Q: What surface of the target does this binder cover?

A: Its two helices lie across a patch of strands and loops on a bacterial MOSC domain-containing protein. All structures and binding outcomes here are computed, not measured in a laboratory.

Q: The target sequence is MKSIHELRSTFPRPGRLEWIGLRPARRAPVISVQEAEAHPLVGLIGDHGKVAPGRLKALTGKAGEAETSAPQPAVPGGPGRRQVTLIQAEHLPVIAALAGLSEAGPELLRRNLVVRGLSLLALKEARFQIGEIVLEGTGECHPCSRMEETLGLGGYNAVRGHGGLTARVIQGGTIRVGDEVRPL

The starting binder is QSFSEEERRELAPAYIRQIRIIAEQLAEAEEEARRSRSDSAEARERRRALIAQLVYLIEQLRDVLSQ

The two are predicted to dock like this:
Amino acid sequence: MKSIHELRSTFPRPGRLEWIGLRPARRAPVISVQEAEAHPLVGLIGDHGKVAPGRLKALTGKAGEAETSAPQPAVPGGPGRRQVTLIQAEHLPVIAALAGLSEAGPELLRRNLVVRGLSLLALKEARFQIGEIVLEGTGECHPCSRMEETLGLGGYNAVRGHGGLTARVIQGGTIRVGDEVRPL
Amino acid sequence: QSFSEEERRELAPAYIRQIRIIAEQLAEAEEEARRSRSDSAEARERRRALIAQLVYLIEQLRDVLSQ
Repeated sequence: MKSIHELRSTFPRPGRLEWIGLRPARRAPVISVQEAEAHPLVGLIGDHGKVAPGRLKALTGKAGEAETSAPQPAVPGGPGRRQVTLIQAEHLPVIAALAGLSEAGPELLRRNLVVRGLSLLALKEARFQIGEIVLEGTGECHPCSRMEETLGLGGYNAVRGHGGLTARVIQGGTIRVGDEVRPL
Repeated sequence: QSFSEEERRELAPAYIRQIRIIAEQLAEAEEEARRSRSDSAEARERRRALIAQLVYLIEQLRDVLSQ
């Protein structure tokens, strides 16, 4: 019989990377690409970085309630915990239905990666591989305040609970549409 | 963001590889438009976005190299 720890780390099969999106500027549309480089210091190369609220929360000690006088990053990748955002392909039709839309594409949600076949929230605090890169899940990707501008009335709640995963880059390299997503 | 010389040495090749990736996708989009002899608004928008991505990457690479 598996322990709870073993159950949490067991997946039936690898997932698949279906889509890669990059945003070249804060207010620019997301552009889809077939390949992208990732680097621990910056995240996805060519993606406009966000302020890193996960790093700020870690520095203030809210996660875990432990404080140190000089917190240091545990892994390379600079200050942010939200270098990469992922969403499950299976959740896109759910979001569309809840928002009253015929479809809701990942570019409208401003996500970087679409993954099919894995529960992404099961990868919180876990490492996983896509192509040449290793990521670590850092939390749920919550809807932002602009979701109603994007999805219409009630769009924030249409995404809430289905918004995917935030992650940081542990090991850089290249990812390609079609790559397997493998829990480590 | 300011990077050490070792960090710049690591980052510059990654930016160069991404520039190559995007340039190849732009070349493919240009060839497709030429081959099809039609050029939809959507196809033009995609090529414009790829060009904007290249400009952004070149600016970022310049910033990496100039620190």

Each mutant is compared with the incumbent, the best design so far. Is A14L/R17A/Q18N/L50T a predicted upgrade over the start?

A: No, it's a large downgrade, with no reliable pose. In the starting binder, R17 forms a salt bridge with target E37, and Q18 hydrogen-bonds to that residue's backbone. Alanine cannot make the bridge and asparagine may fall short, though four simultaneous swaps obscure the cause.

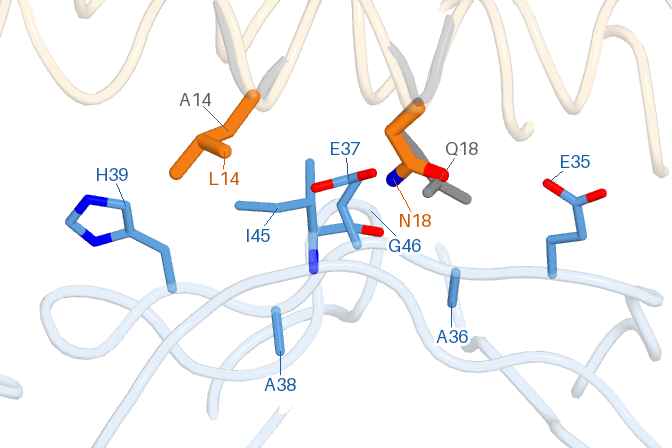
Q18N and A14L overlaid on the earlier pose near target E37 and I45, with old side chains gray, new ones orange and target residues blue. Each close-up shows one of several predicted models, with close polar atoms joined by dashes; a bond that most other predictions lack is treated as absent in the text.

Q: With S2N/I21V/R46Q/Q53S, is the binder predicted to become less sticky?

A: No, stickier, and this becomes the incumbent. Binder S53 meets target P24 in place of L22 and G46, while V21 stays against target E35. Positions 46 and 53 lose backbone hydrogen bonds, but Q18 and Q25 gain them, to target E35 and S32. Smaller side chains may let the helices settle better.

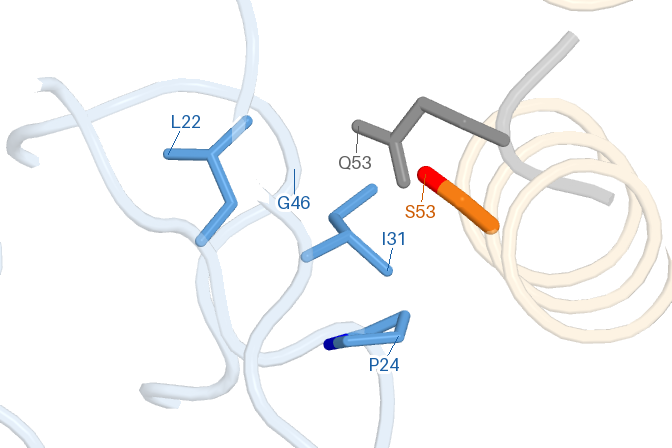
Q53S beside target L22, P24, I31 and G46.

Q: Does modelled binding survive Q18K/R20M/Y56S intact?

A: No, it weakens greatly. As the pose shifts, K18 trades the backbone of target E35 and E37 for that of V42, L44 and D47. M20 loses a salt bridge to target E35, and S56 gives up the tyrosine's packing on target P24, G46 and H48.

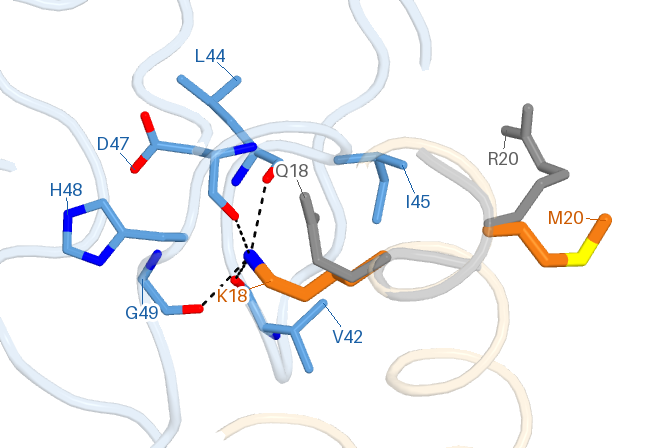
Q18K and R20M near target V42, L44 and D47, with the old binder overlaid on the new pose.

Q: What would you anticipate for binding from A49G/L57K?

A: A steep predicted decline, with a different pose. Binder position 49 only grazes the target either way, but L57 rests on target I45 and G46, whereas K57 finds no lasting contact. A charge probably suits that nonpolar spot poorly.

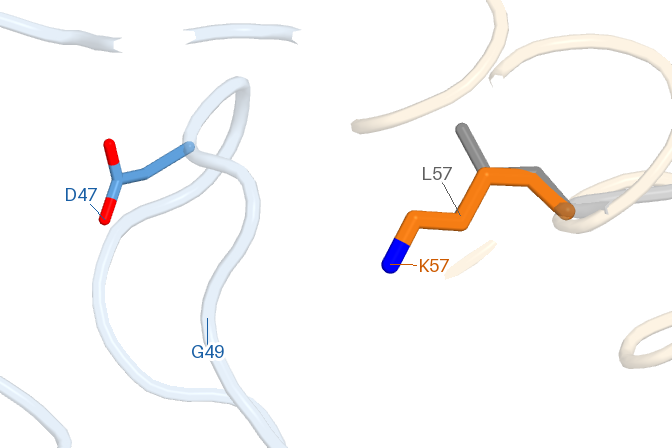
L57K near target D47 and G49, with the old binder overlaid on the new pose.

Q: Is R20F/V21A/S53A/Y56W a predicted upgrade?

A: No, a sideways move, so the incumbent stays. Binder W56 keeps target P24 and G46 covered and hydrogen-bonds to the P24 backbone. Both alanines preserve their contacts. F20 drops the salt bridge to target E35, which therefore looks dispensable.

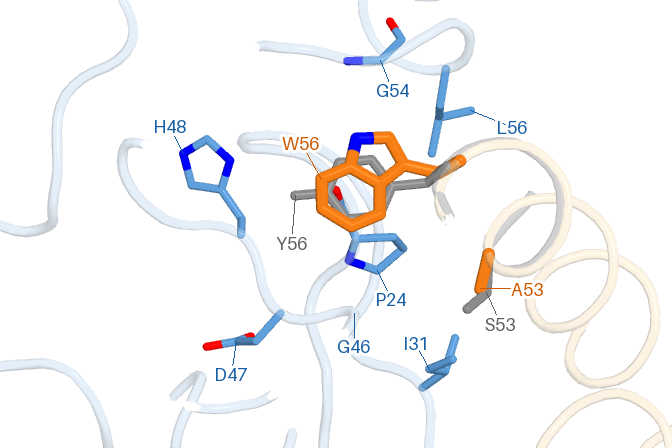
Y56W and S53A near target P24, I31 and G46.

Q: Is R17F/Q18R/R20I/I22V expected to make the binder less sticky?

A: Yes, far less, and no dependable pose emerges. The swaps remove both salt bridges to target E35 and E37, along with the glutamine that bonds to their backbone. Since losing R20 is tolerated elsewhere, positions 17 and 18 are likelier causes.

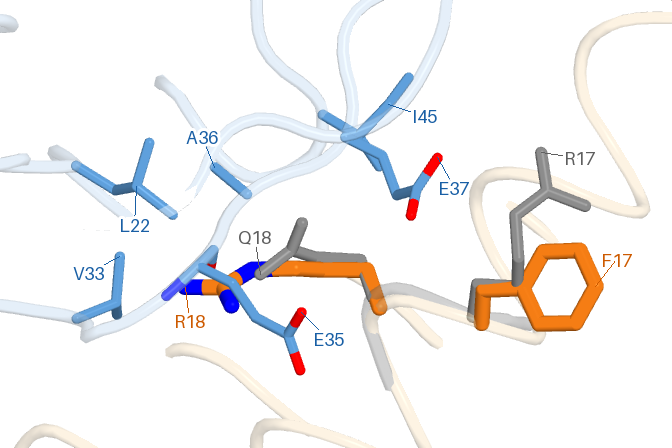
Q18R and R17F overlaid on the earlier pose near target E35, A36 and E37.

Q: Does predicted binding come through F3E/Q18N/A49Y intact?

A: No, it weakens severely, leaving the placement uncertain. Glutamate replaces a ring lying on target L41, Q18 is shortened, and a bulky tyrosine arrives near target I31. Any of these could be responsible.

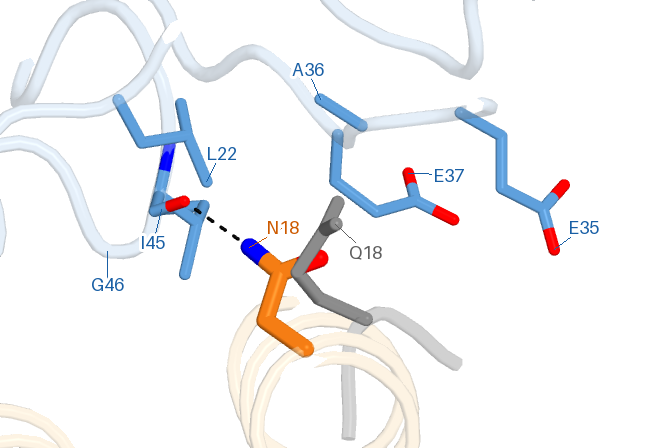
Q18N near target E35, A36, E37 and I45.

Q: What outcome would you anticipate from E7T/E10K/S53A?

A: A predicted decline. Binder T7 loses the salt bridge to target R55 and most contact with L41, and K10 loses the hydrogen bond to target H39. A53 still meets target P24, so the missing glutamates seem the better explanation.

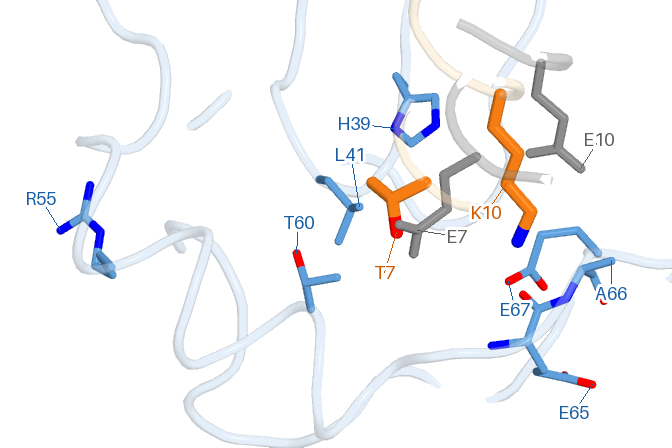
E7T and E10K near target H39, L41 and R55.

Q: Is F3Y/I22V/A49G an upgrade in the predictions?

A: Yes, and it becomes the incumbent. Binder Y3 keeps target L41 and also reaches R55. V22 and G49 make only glancing contacts, but A52 now sits on target P24 and Q25 bonds to the target's Q34 backbone. Credit cannot be divided, though accepting A49G here points to L57K in that pair's decline.

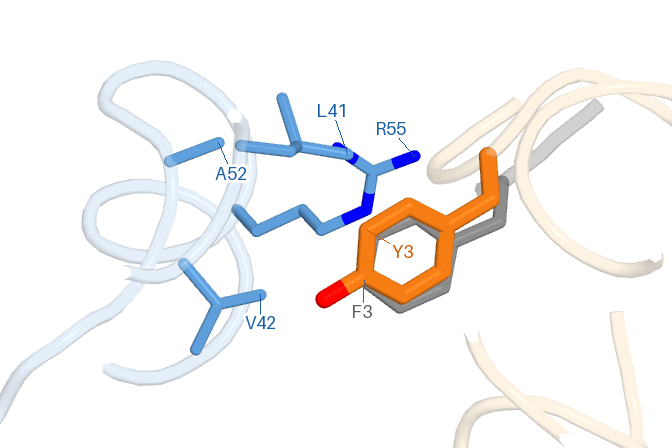
F3Y beside target L41, V42 and R55.

Q: With L50V/Y56S/L57Q, does modelled stickiness fall?

A: Yes, it falls. Binder S56 hydrogen-bonds to the backbone of target P24 but abandons G46 and H48, while Q57 loses target I45. V50, like the leucine, just brushes target I31. The new bond apparently cannot replace broad nonpolar coverage.

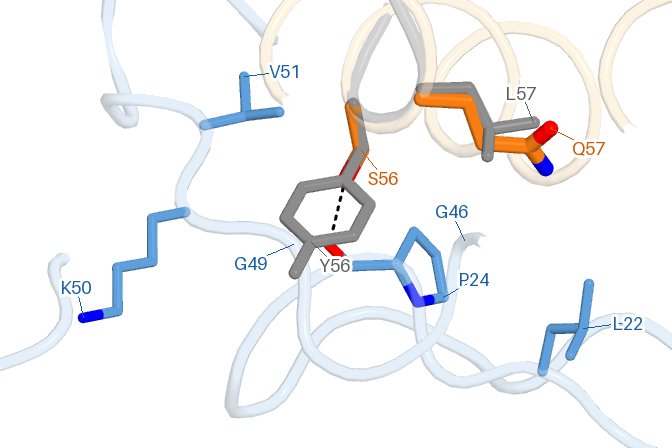
Y56S and L57Q near target P24 and G46, with the old binder overlaid on the new pose.

Q: Does predicted binding survive Q25Y/S53V?

A: No, it weakens. Binder Y25 bonds to the target backbone at Q34 and E35 instead of S32 and Q34, and V53 packs against target P24 and I31. However, Q18 loses its bond to target E35 and R17 its packing on E37, which may outweigh the gains.

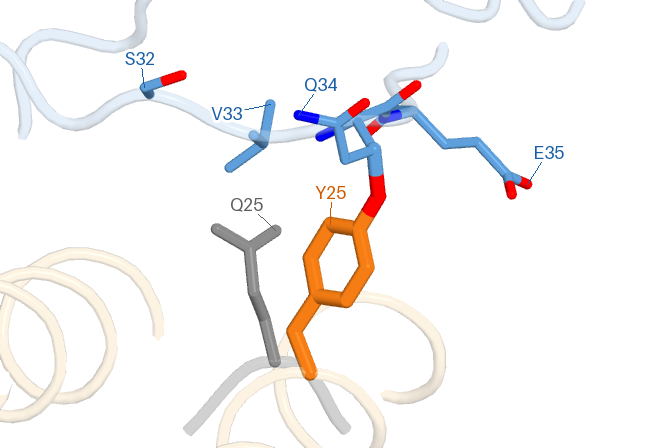
Q25Y beside target S32, V33, Q34 and E35.

Q: What would you anticipate from A52Y/S53L?

A: Essentially no predicted change, so the incumbent stays. Binder Y52 remains on target P24, and L53 reaches target L22, I31 and G46. The pose shifts and Y56 leaves target H48, so extra bulk seems only to trade contacts.

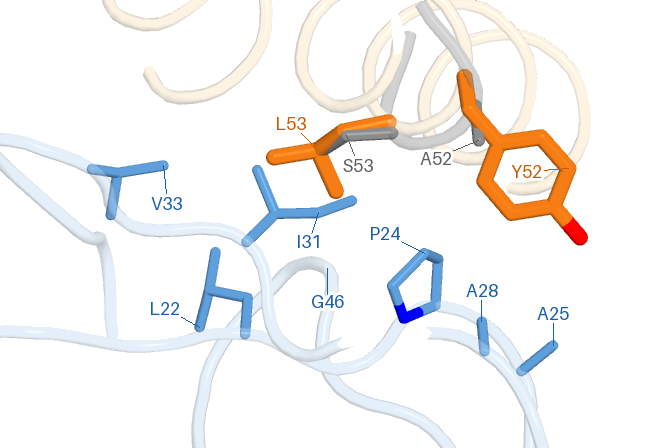
S53L and A52Y near target L22, P24, I31 and G46.

Q: Is N2Q/V21Y a predicted upgrade?

A: No, a downgrade. Binder position 2 keeps its backbone bond to target R55. Y21 leaves target E35 for V33 and Q34, while Q18 loses its hold on target E35 and A36. The ring probably disturbs that neighboring glutamine.

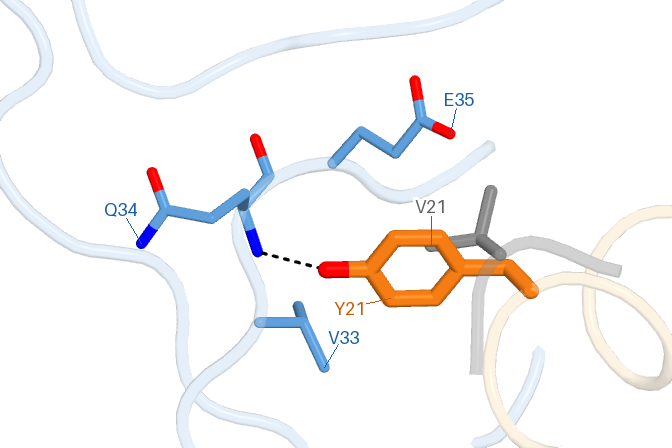
V21Y beside target V33, Q34 and E35.

Q: Is the Y3A/E7F mutant expected to be less sticky?

A: Yes, less sticky. Binder A3 loses target L41 and R55. F7 covers target H39 and L41 but cannot form the R55 salt bridge, and E10 loses its bond to H39. A ring at 7 apparently does not make up for these losses.

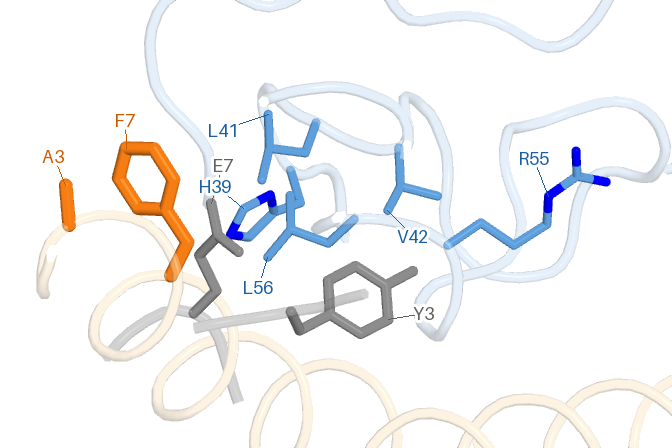
E7F and Y3A near target H39, L41 and R55.

Q: Does modelled binding survive S4T/L50F intact?

A: Yes, and it improves, making this the incumbent. Binder F50 packs against target I31, which leucine only skims. T4 has no persistent contact, so the larger hydrophobic side chain is the likely contributor.

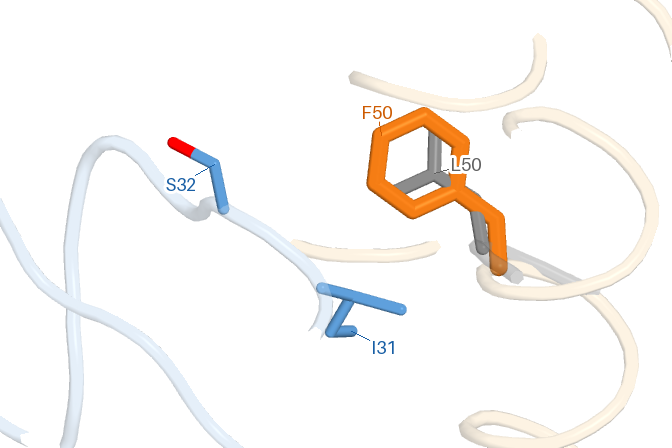
L50F beside target I31 and S32.

Q: What outcome would you anticipate from N2S/Y3W/D63S?

A: Essentially no predicted change, and the incumbent stays. Binder W3 keeps target L41 and adds V42, suggesting another aromatic ring serves equally well. Positions 2 and 63 make no stable contact before or after.

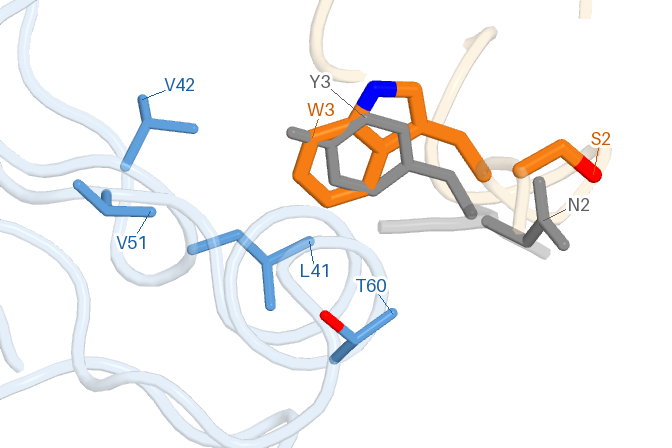
Y3W and N2S, with target L41 and V42.

Q: Is F50V/A52L an upgrade for predicted binding?

A: No, a downgrade. Binder V50 hardly reaches target I31, while L52 still meets target P24. The pose shifts, and Q25 loses target V33 and its bond to Q34. This supports a large side chain at 50, though L52 may contribute.

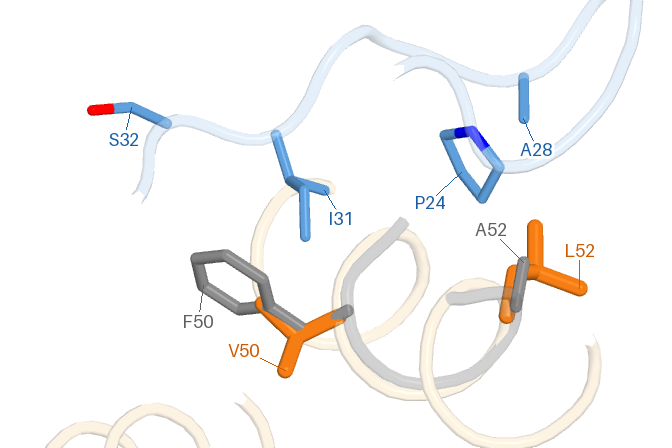
A52L and F50V near target P24 and I31.

Q: With Q1M/A14L/R17K/Q18M, is the binder predicted to become less sticky?

A: Yes, much less, and it docks differently. Binder K17 retains a salt bridge to target E37, but L14 moves from E37 to H39, L41 and V42. M18 lies on target V42 and I45, lacking the amide that bonds to the backbone. M1 has no lasting contact.

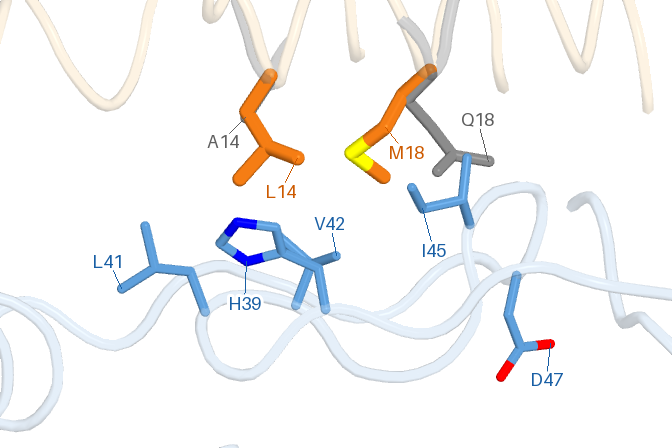
Q18M and A14L near target H39, V42 and I45, with the old binder overlaid on the new pose.

Q: Which design is best overall?

A: The one combining S2N/I21V/R46Q/Q53S, F3Y/I22V/A49G and S4T/L50F. It is predicted to bind far better than the start, with a confidently modelled interface.

Its sequence is QNYTEEERRELAPAYIRQIRVVAEQLAEAEEEARRSRSDSAEAREQRRGFIASLVYLIEQLRDVLSQ

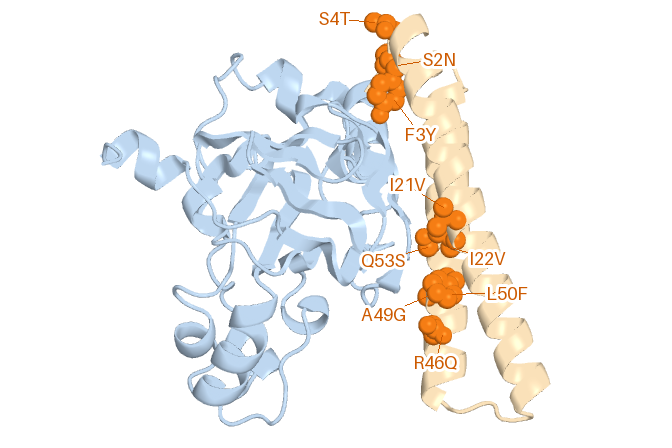
The final complex, with the target pale blue, the binder pale orange and side chains differing from the start as orange spheres.

Q: What does this target want from a binder?

A: Along the target's strand from S32 to E37, the predictions favor glutamines at binder 18 and 25 for backbone hydrogen bonds, R17 for the E37 salt bridge, and small residues at 14 and 21. Every mutant replacing Q18 fares far worse, although none changes it alone.

Around target H39 and L41, they favor an aromatic ring at binder 3 and glutamates at 7 and 10. Binder L11 and Y15 cover target V42 and I45. On the second helix, they favor F50 against target I31, a large aromatic at 56 over P24 and G46, and L57 on I45 and G46.

They disfavor polar replacements for L57, shrinking 3, 50 or 56, and tyrosine at 21 or 25. Added contacts seem to help little when they disturb the backbone hydrogen bonds.